Redesigning a minibinder for a Paenibacillus secondary thiamine-phosphate synthase

The target, a secondary thiamine-phosphate synthase enzyme from Paenibacillus: MNLLLEVEEKLAIAQTQTHITYSFAVSDSCRKLNIDFNYSPKTLDNEVLSKEIIEHSLRKYNDGNDPIMEESWTRFLPLKNLITVSVDDPFGFRGACHRHDSEHHLFLAVGSASPGLMPGLLIQGNWSVTLSLHAIVTEVCSFELRVWEGEDAS

The starting minibinder, 66 residues long: QLPYSDETNLALFFVAFAPMVAEEEGSDELPSKEELRERFAEFDEENGGKISEEVKEAFEKFVENW

The two are predicted to dock like this:
């Protein structure tokens, strides 16, 4: 086990629709690359704020032709934080994990990889992980990202 | 009032669509860009086909970053 990257950060609503990229070096001895990523909370529990967000969007959606119905906004509950992860090797894209989950335990190896990632040679050099912040709906969303090489330790 | 831009607010709303598509498929996997467009079009049809230009533009930006 060899730790290549470890990041813990807090995210704000204004970072919605942005990307954060972290680079790390992979050695010529790497046989398995592992990515552990989690964020919390998953949902916005503030019903008043949720209603404001949803109804504001619905008002713009209708462009004033149809009135916003009071009960229509609840079909979009709960609003959720959504962050996805993608991986690049020195030559390009190695895949992305496009899932609803707020906790990921991913790997890449020559013969196999986690769903969404592309198995293949673990090329020595500069790699990167990109977090895509599709939506940050809570005042604060905290994440942990760890990238390490080798097999799981017990 | 909301402490962020209309564009940000619409993005928060568009992510609500992702659960609707995934729930329909019974999957943890997020929809593709094409599936998002299909579901947005279905939602628009359900509501009379009257998407404002502002929302159309914001949706395309959202899909671009998807």
């Amino acid at each position: 086990m060899n730790l290549l990257l470890e990041v813990e950060e807090k995210l704000a609503i204004a970072q919605t629709q942005t990307h954060i990229t972290y680079s790390f070096a992979v050695s010529d001895s790497c046989r398995k690359l592992n990515i552990d990523f989690n964020y919390s909370p998953k949902t916005l529990d503030n019903e008043v704020l949720s209603k404001e967000i949803i109804e504001h969007s619905l008002r713009k959606y209708n462009d004033g032709n149809d009135p916003i119905m009071e009960e229509s906004w609840t079909r979009f509950l709960p609003l959720k934080n959504l962050i996805t992860v993608s991986v690049d090797d020195p030559f390009g894209f190695r895949g992305a994990c496009h899932r609803h989950d707020s906790e990921h335990h991913l790997f890449l190896a020559v013969g196999s990889a986690s769903p969404g990632l592309m198995p293949g040679l673990l090329i020595q050099g500069n790699w990167s992980v990109t977090l895509s912040l599709h939506a940050i709906v809570t005042e604060v969303c905290s994440f942990e990202l760890r990238v390490w090489e080798g097999e799981d330790a017990s | 009032q909301l402490p962020y831009s209309d564009e940000t607010n619409l993005a928060l709303f568009f992510v609500a669509f992702a659960p609707m598509v995934a729930e329909e498929e019974g999957s943890d996997e997020l929809p593709s860009k094409e599936e998002l467009r299909e579901r947005f079009a279905e939602f628009d049809e359900e509501n009379g086909g009257k998407i404002s230009e502002e929302v159309k533009e914001a949706f395309e930006k959202f899909v671009e970053n998807w």

The binder's first helix lies across a largely hydrophobic target surface that includes I53, I54, F76, A135 and V137. The following loop pairs with the backbone of target H98 and H100, while the second and third helices meet target Y61. All structures and outcomes here are computed rather than measured, so read each binding effect as a prediction.

Each step mutates the working design, meaning the best binder so far, and is compared with it.

1. Binder T8 touches target T16, D28 sits near the like-charged target D101, and F40 meets target Y61. In the model, do T8F, D28Q and F40W tighten or loosen the complex? Result: They loosen it. F8 reaches target I13 and Q28 removes the charge repulsion, but binder N9 loses hydrogen bonds and L12 leaves target T16. Added bulk may displace the first helix, though no single mutation can be blamed.

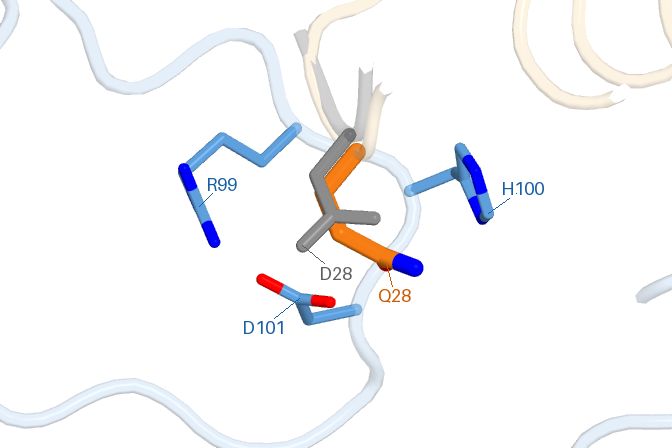
D28Q beside target R99, H100 and D101, with the old side chain gray, the new one orange and target residues blue. Dashes in these pictures mark polar contacts in a single prediction; the description keeps to bonds found in a majority of the models.

2. Binder N9, in the first helix, hydrogen-bonds to target S57 and the backbone of target I53. What is the expected binding outcome of N9L? Result: Likely improved, and N9L joins the working design. Leucine rests against target H56 and keeps a backbone hydrogen bond to S57. Asparagine's side-chain bonds may not have repaid the cost of taking a polar group out of water.

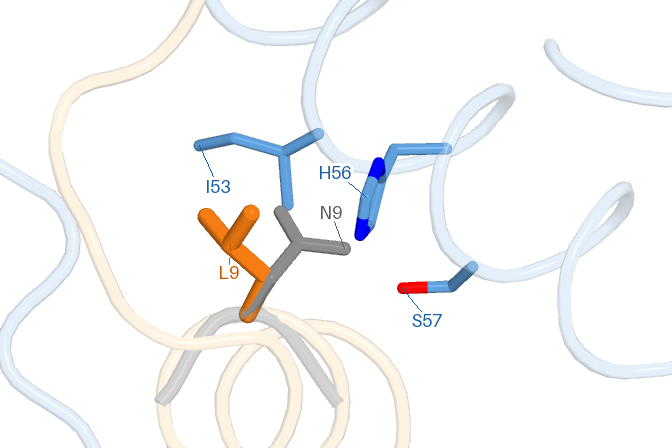
N9L with target I53, H56 and S57.

3. Binder L12 nestles among target T16, I53, A135 and V137. Is L12F predicted to gain affinity? Result: No, predicted affinity falls, so leucine stays. The ring keeps those neighbors and adds target I13 and I136. More contact need not mean a better fit, and this pocket may be too tight for a rigid aromatic group.

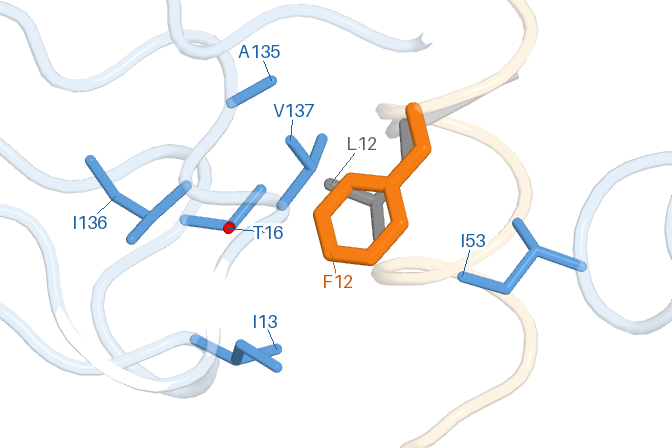
L12F among target I13, T16, I53, A135, I136 and V137.

4. In the first helix, F13 touches target I54, S57, L58 and F76, while P19 has no consistent partner. Will F13M and P19Y let the binder engage more strongly? Result: Yes, the model predicts so, and both are kept. M13 retains most of the old contacts. Y19 lies against target K42, K80, L82 and H100, hydrogen-bonding to K42 and the target's N81 backbone. Filling that space plausibly helps, as might removing a helical proline, but neither mutation is tested alone.

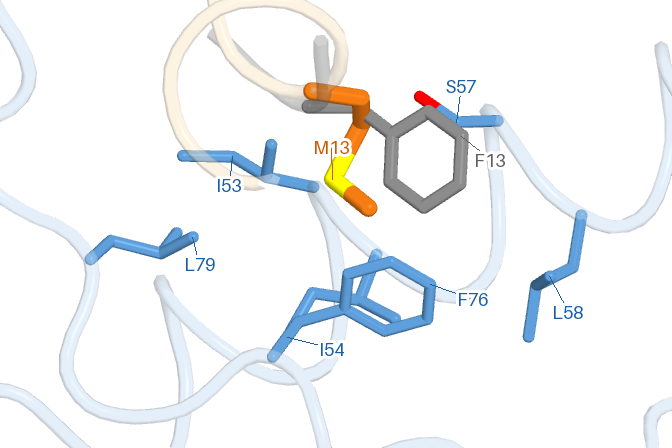
F13M with target I54, S57, L58 and F76.

5. Binder E54, in the third helix, forms a salt bridge with target K60. Does predicted binding drop with E54K? Result: No, it holds steady, and the working design keeps E54. Lysine touches target Y61 and pairs with target D63, so one salt bridge may simply replace another.

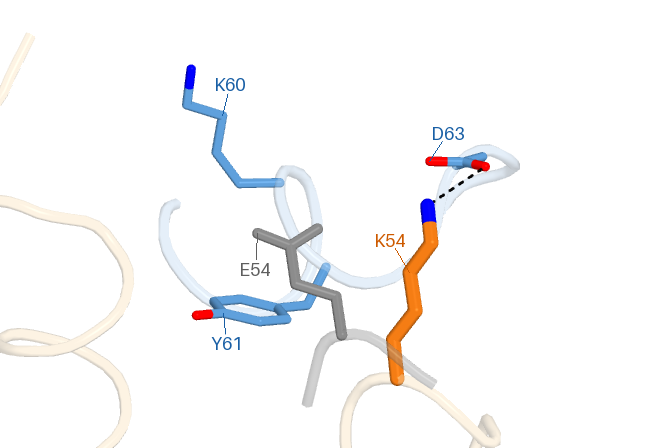
E54K with target K60, Y61 and D63.

6. Binder M20, N47 and V55, one in each helix, touch target R75, Y61 and K60, respectively. Do M20K, N47L and V55L tighten or loosen the modeled complex? Result: They tighten it, and all three carry forward. K20 now meets target F76, L47 meets target M69, and L55 meets target Y61. Better hydrophobic packing by the leucines is a reasonable explanation, although the credit belongs to the set.

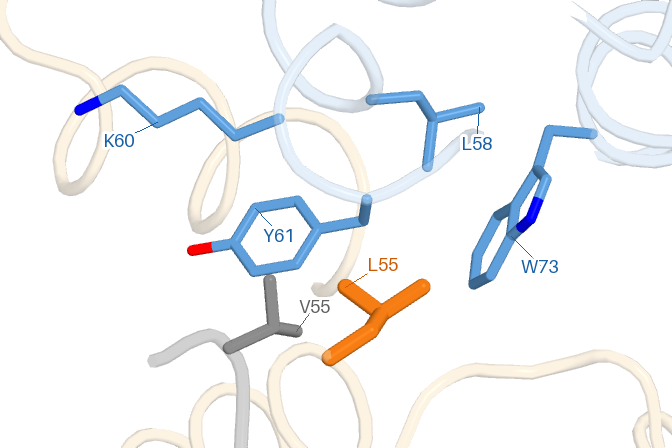
V55L with target L58, K60, Y61 and W73.

7. Binder L12 fills the pocket by target I53 and V137, K20 touches target F76, and F62 grazes target Q17. How is binding expected to fare with L12N, K20T and F62V? Result: Likely impaired. T20 and V62 keep their predecessors' partners, but N12 retains only target V137. A polar side chain in a hydrophobic pocket is the leading suspect.

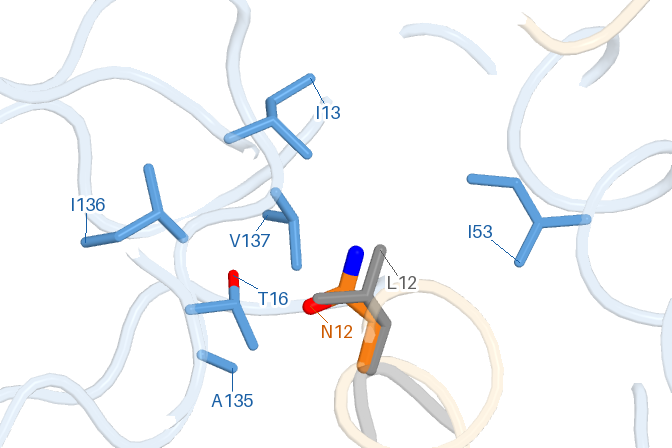
L12N among target T16, I53, A135 and V137.

8. Binder I51, in the loop before the third helix, only brushes target M69. Does I51F raise predicted affinity? Result: No, it is essentially unchanged, and I51 stays. The ring contacts target M69 and W73, while binder L47 shifts from M69 to target S72. The gain and the displacement may cancel.

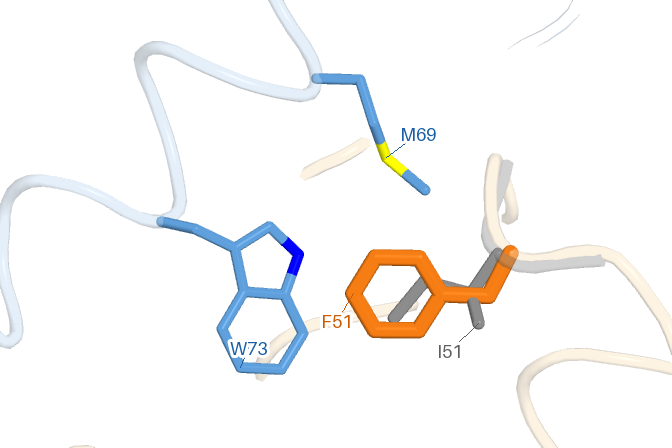
I51F with target M69 and W73.

9. Binder M13 now touches target I54, L58 and W73, L47 meets target M69, and A58 skims target Y61. Will M13L, L47Y and A58Y strengthen engagement in the model? Result: No, it is about as strong, and none is adopted. L13 keeps methionine's neighbors, Y47 moves to target I68, and Y58 reaches Y61. Contacts lost by binder L9, A16 and Y19 may offset the additions.

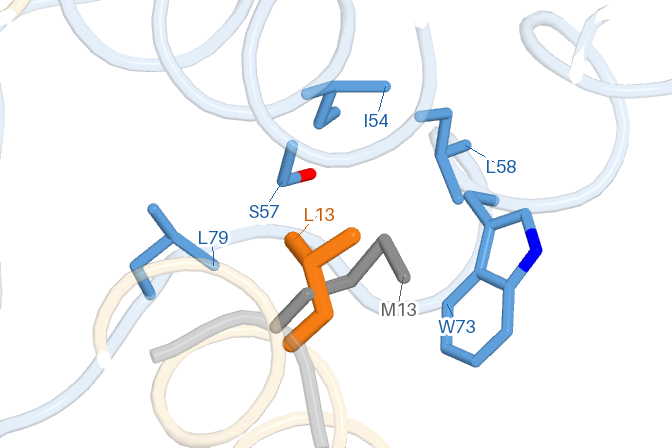
M13L with target I54, S57, L58 and W73.

10. Binder L10 contacts target S57 and Y61, A16 faces target F76 and L79, and L55 also leans on Y61. Does predicted binding drop with L10V, A16I and L55M? Result: Yes, sharply. I16 and M55 keep the same partners, but V10 shifts to target K60, and binder L9 and M13 lose hydrophobic contacts. Isoleucine may wedge the helix away where alanine fits, and both valine and isoleucine favor helices less than the residues they replace. The individual effects remain unresolved.

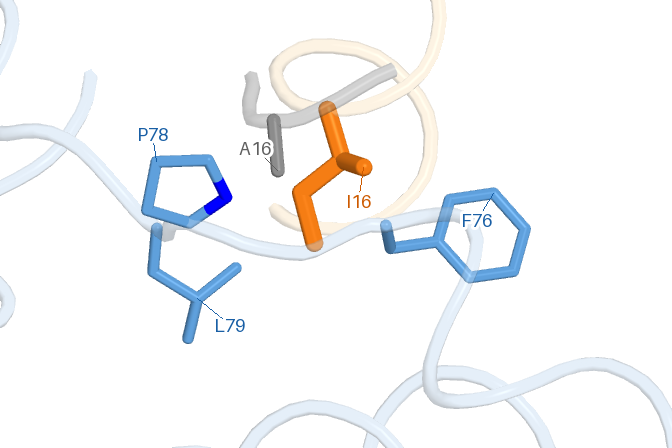
A16I with target F76, P78 and L79.

11. Binder loop residue L30 lies against target L82, H98, R99 and H100. Binder L47 touches target M69, and S52 grazes target Y61. Do L30E, L47V and S52V tighten or loosen the computed complex? Result: They loosen it. V52 gains packing against Y61, but V47 loses M69, and E30 holds on to H98 alone. Since the loop's backbone bond to H98 survives, lost side-chain packing is the likelier cause.

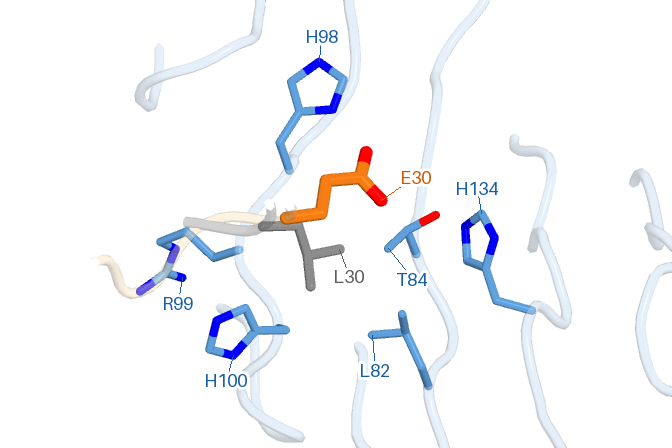
L30E with target L82, H98, R99 and H100.

12. Binder L9 touches target I53, H56 and S57, F14 meets target W73, and the terminal W66 meets target L82. What is the binding forecast for L9S, F14L and W66Y? Result: Likely weaker than the working design. S9 makes only a backbone bond to S57, L14 has no lasting contact, and Y66 moves to target H98. The smaller side chains probably cover too little hydrophobic surface.

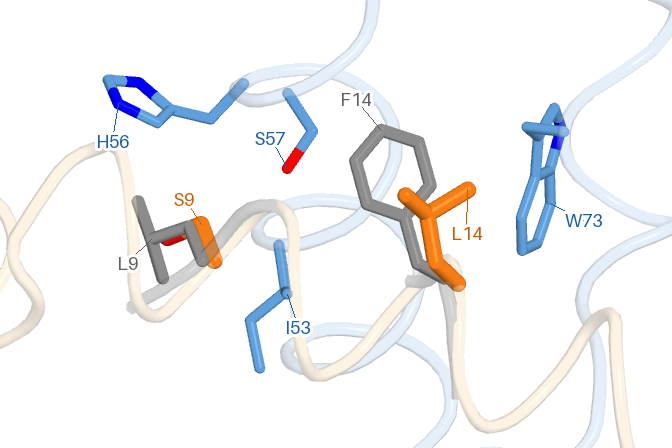
L9S and F14L with target I53, H56, S57 and W73.

13. Binder L12 occupies the pocket by target I53, Y19 hydrogen-bonds to the backbone of target N81 and H100, and E54 now touches target Y61. Do L12M, Y19L and E54K bring a predicted affinity gain? Result: No, affinity is about level, and the working design stands. M12 contacts target I13, I53 and V137, and K54 stays on Y61. L19 loses the hydrogen bonds but still covers target K80, L82 and H100, suggesting that nonpolar packing does much of the job.

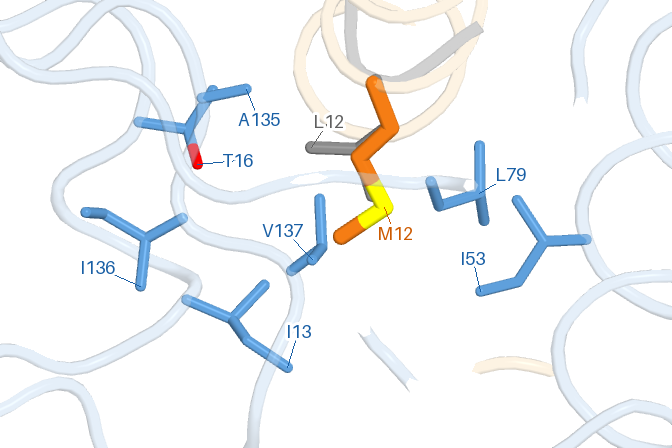
L12M among target I13, T16, I53, A135 and V137.

14. Binder Y19 combines its hydrogen bonds with packing against target K42, K80, L82 and H100, and L55 rests on target Y61. Will Y19F and L55V make the binder engage more strongly? Result: No, less strongly in the model. Both keep their packing partners, but F19 lacks the hydrogen-bonding hydroxyl. That may matter, yet step 13 tolerates losing those bonds, so the shorter valine may be at least as responsible.

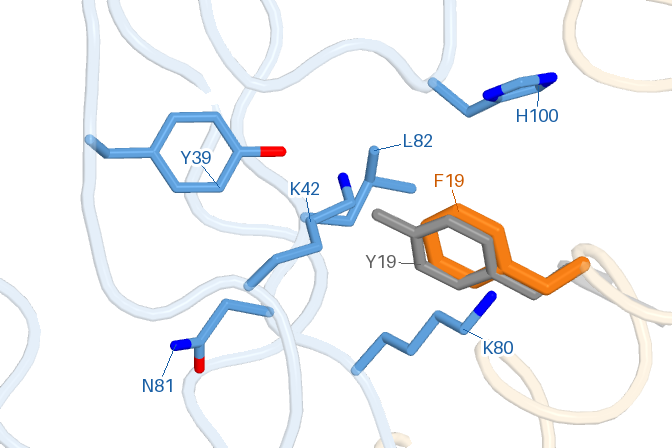
Y19F with target K42, K80, N81, L82 and H100.

15. In the binder's loop, E29 skims target H98, R99 and H100, while L30 presses against them and target L82. Does computed binding drop with E29L and L30M? Result: No, it stays level, and neither is kept. L29 picks up R99, and M30 retains L82, H100 and the backbone bond to H98. Methionine appears to be an adequate hydrophobic stand-in.

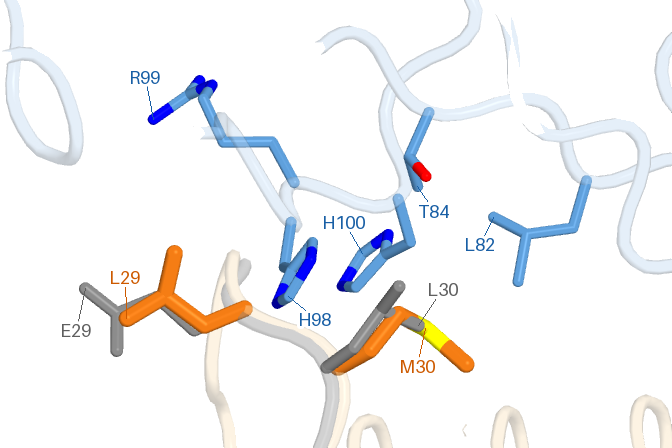
L30M and E29L with target L82, H98, R99 and H100.

16. Binder Q1 hardly reaches target H56 and R59, while F40, in the second helix, now contacts target W73. Do Q1W and F40V tighten or loosen the modeled complex? Result: They loosen it. W1 remains peripheral, and V40 makes no stable contact. Losing the aromatic packing against W73 is the more plausible cause.

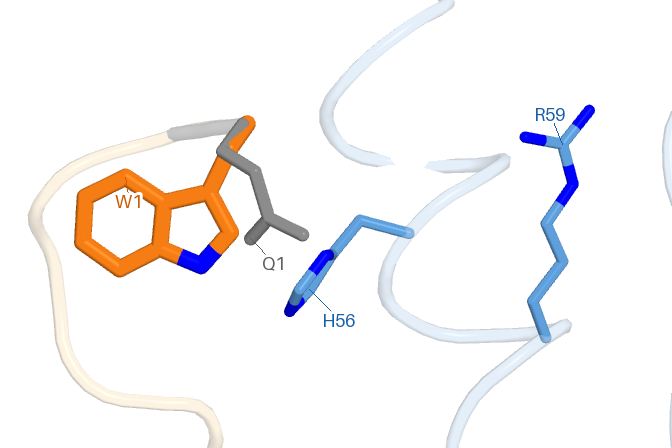
Q1W with target H56 and R59.

17. Binder M13 sits against target I54, L58 and W73. What binding outcome is expected from M13L alone? Result: Likely comparable, so methionine remains. Leucine keeps L58 and W73 but not I54. As in step 9, this patch seems to accept either aliphatic side chain.

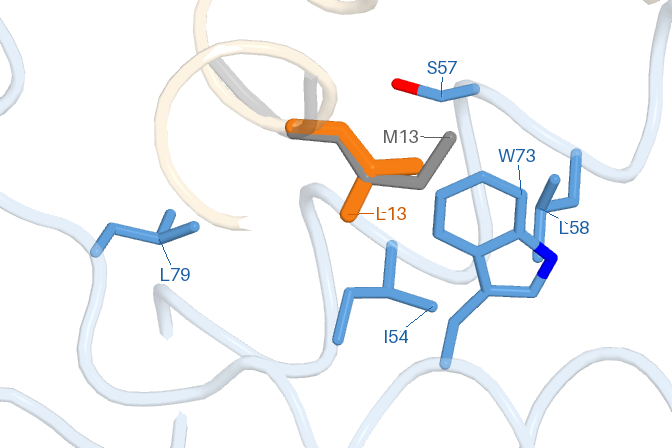
M13L beside target I54, L58, W73 and L79.

18. Binder L47 and L55 cover target M69 and Y61, respectively. Are L47E and L55E predicted to improve affinity? Result: No, together they reduce it. E47 leaves M69 and forms a salt bridge with target R75, but also approaches the negative target D66. E55 stays against Y61. The new bridge probably cannot repay the repulsion and the loss of hydrophobic cover.

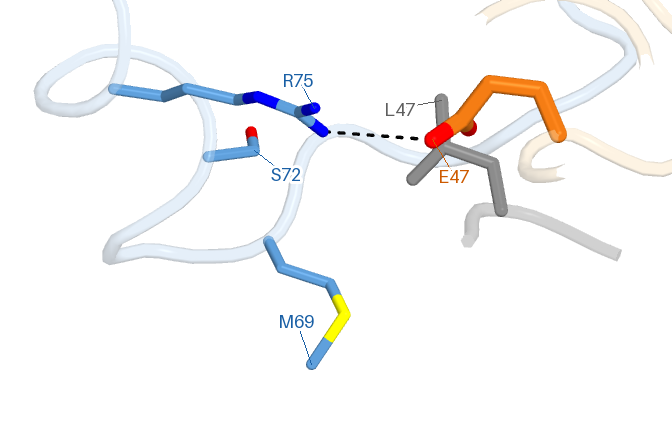
L47E with target M69, S72 and R75.

The best design is the one reached in step 6, carrying N9L, F13M, P19Y, M20K, N47L and V55L. It is predicted to bind far better than the starting design, and its interface is modeled with confidence.

Its sequence: QLPYSDETLLALMFVAFAYKVAEEEGSDELPSKEELRERFAEFDEELGGKISEELKEAFEKFVENW

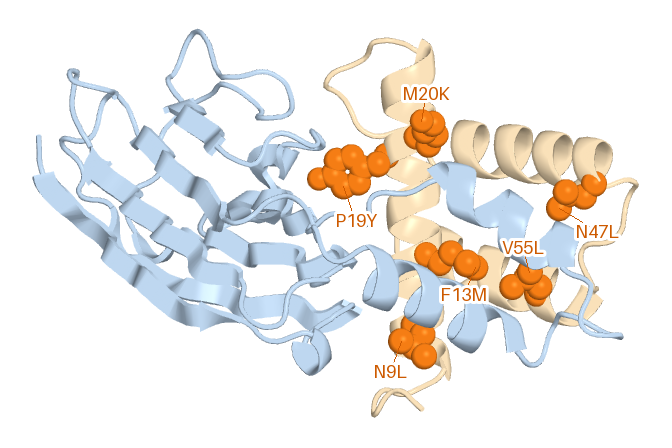
The final complex, with the target pale blue, the binder pale orange and side chains that differ from the start as orange spheres.

What does this target want from a binder? The predictions favor a first helix with well-fitted hydrophobic side chains. The clearest evidence comes from single mutations: leucine beats asparagine at binder position 9 and phenylalanine at 12, while methionine and leucine serve about equally at 13. Grouped mutations suggest keeping alanine at 16 and leucine at 10, with a large residue such as tyrosine at 19 to cover target K80, L82 and H100.

Also on grouped evidence, the predictions favor binder F14 and F40 against target W73, leucine or methionine at 30 alongside the loop's backbone pairing, a sizable hydrophobic residue at 47 near target M69, and leucine at 55 against target Y61. Binder position 54 accepts either charge. Designs fare worse in the model when they put small polar residues at 9 or 12, put glutamate at 30, 47 or 55, or add bulk at 12 or 16.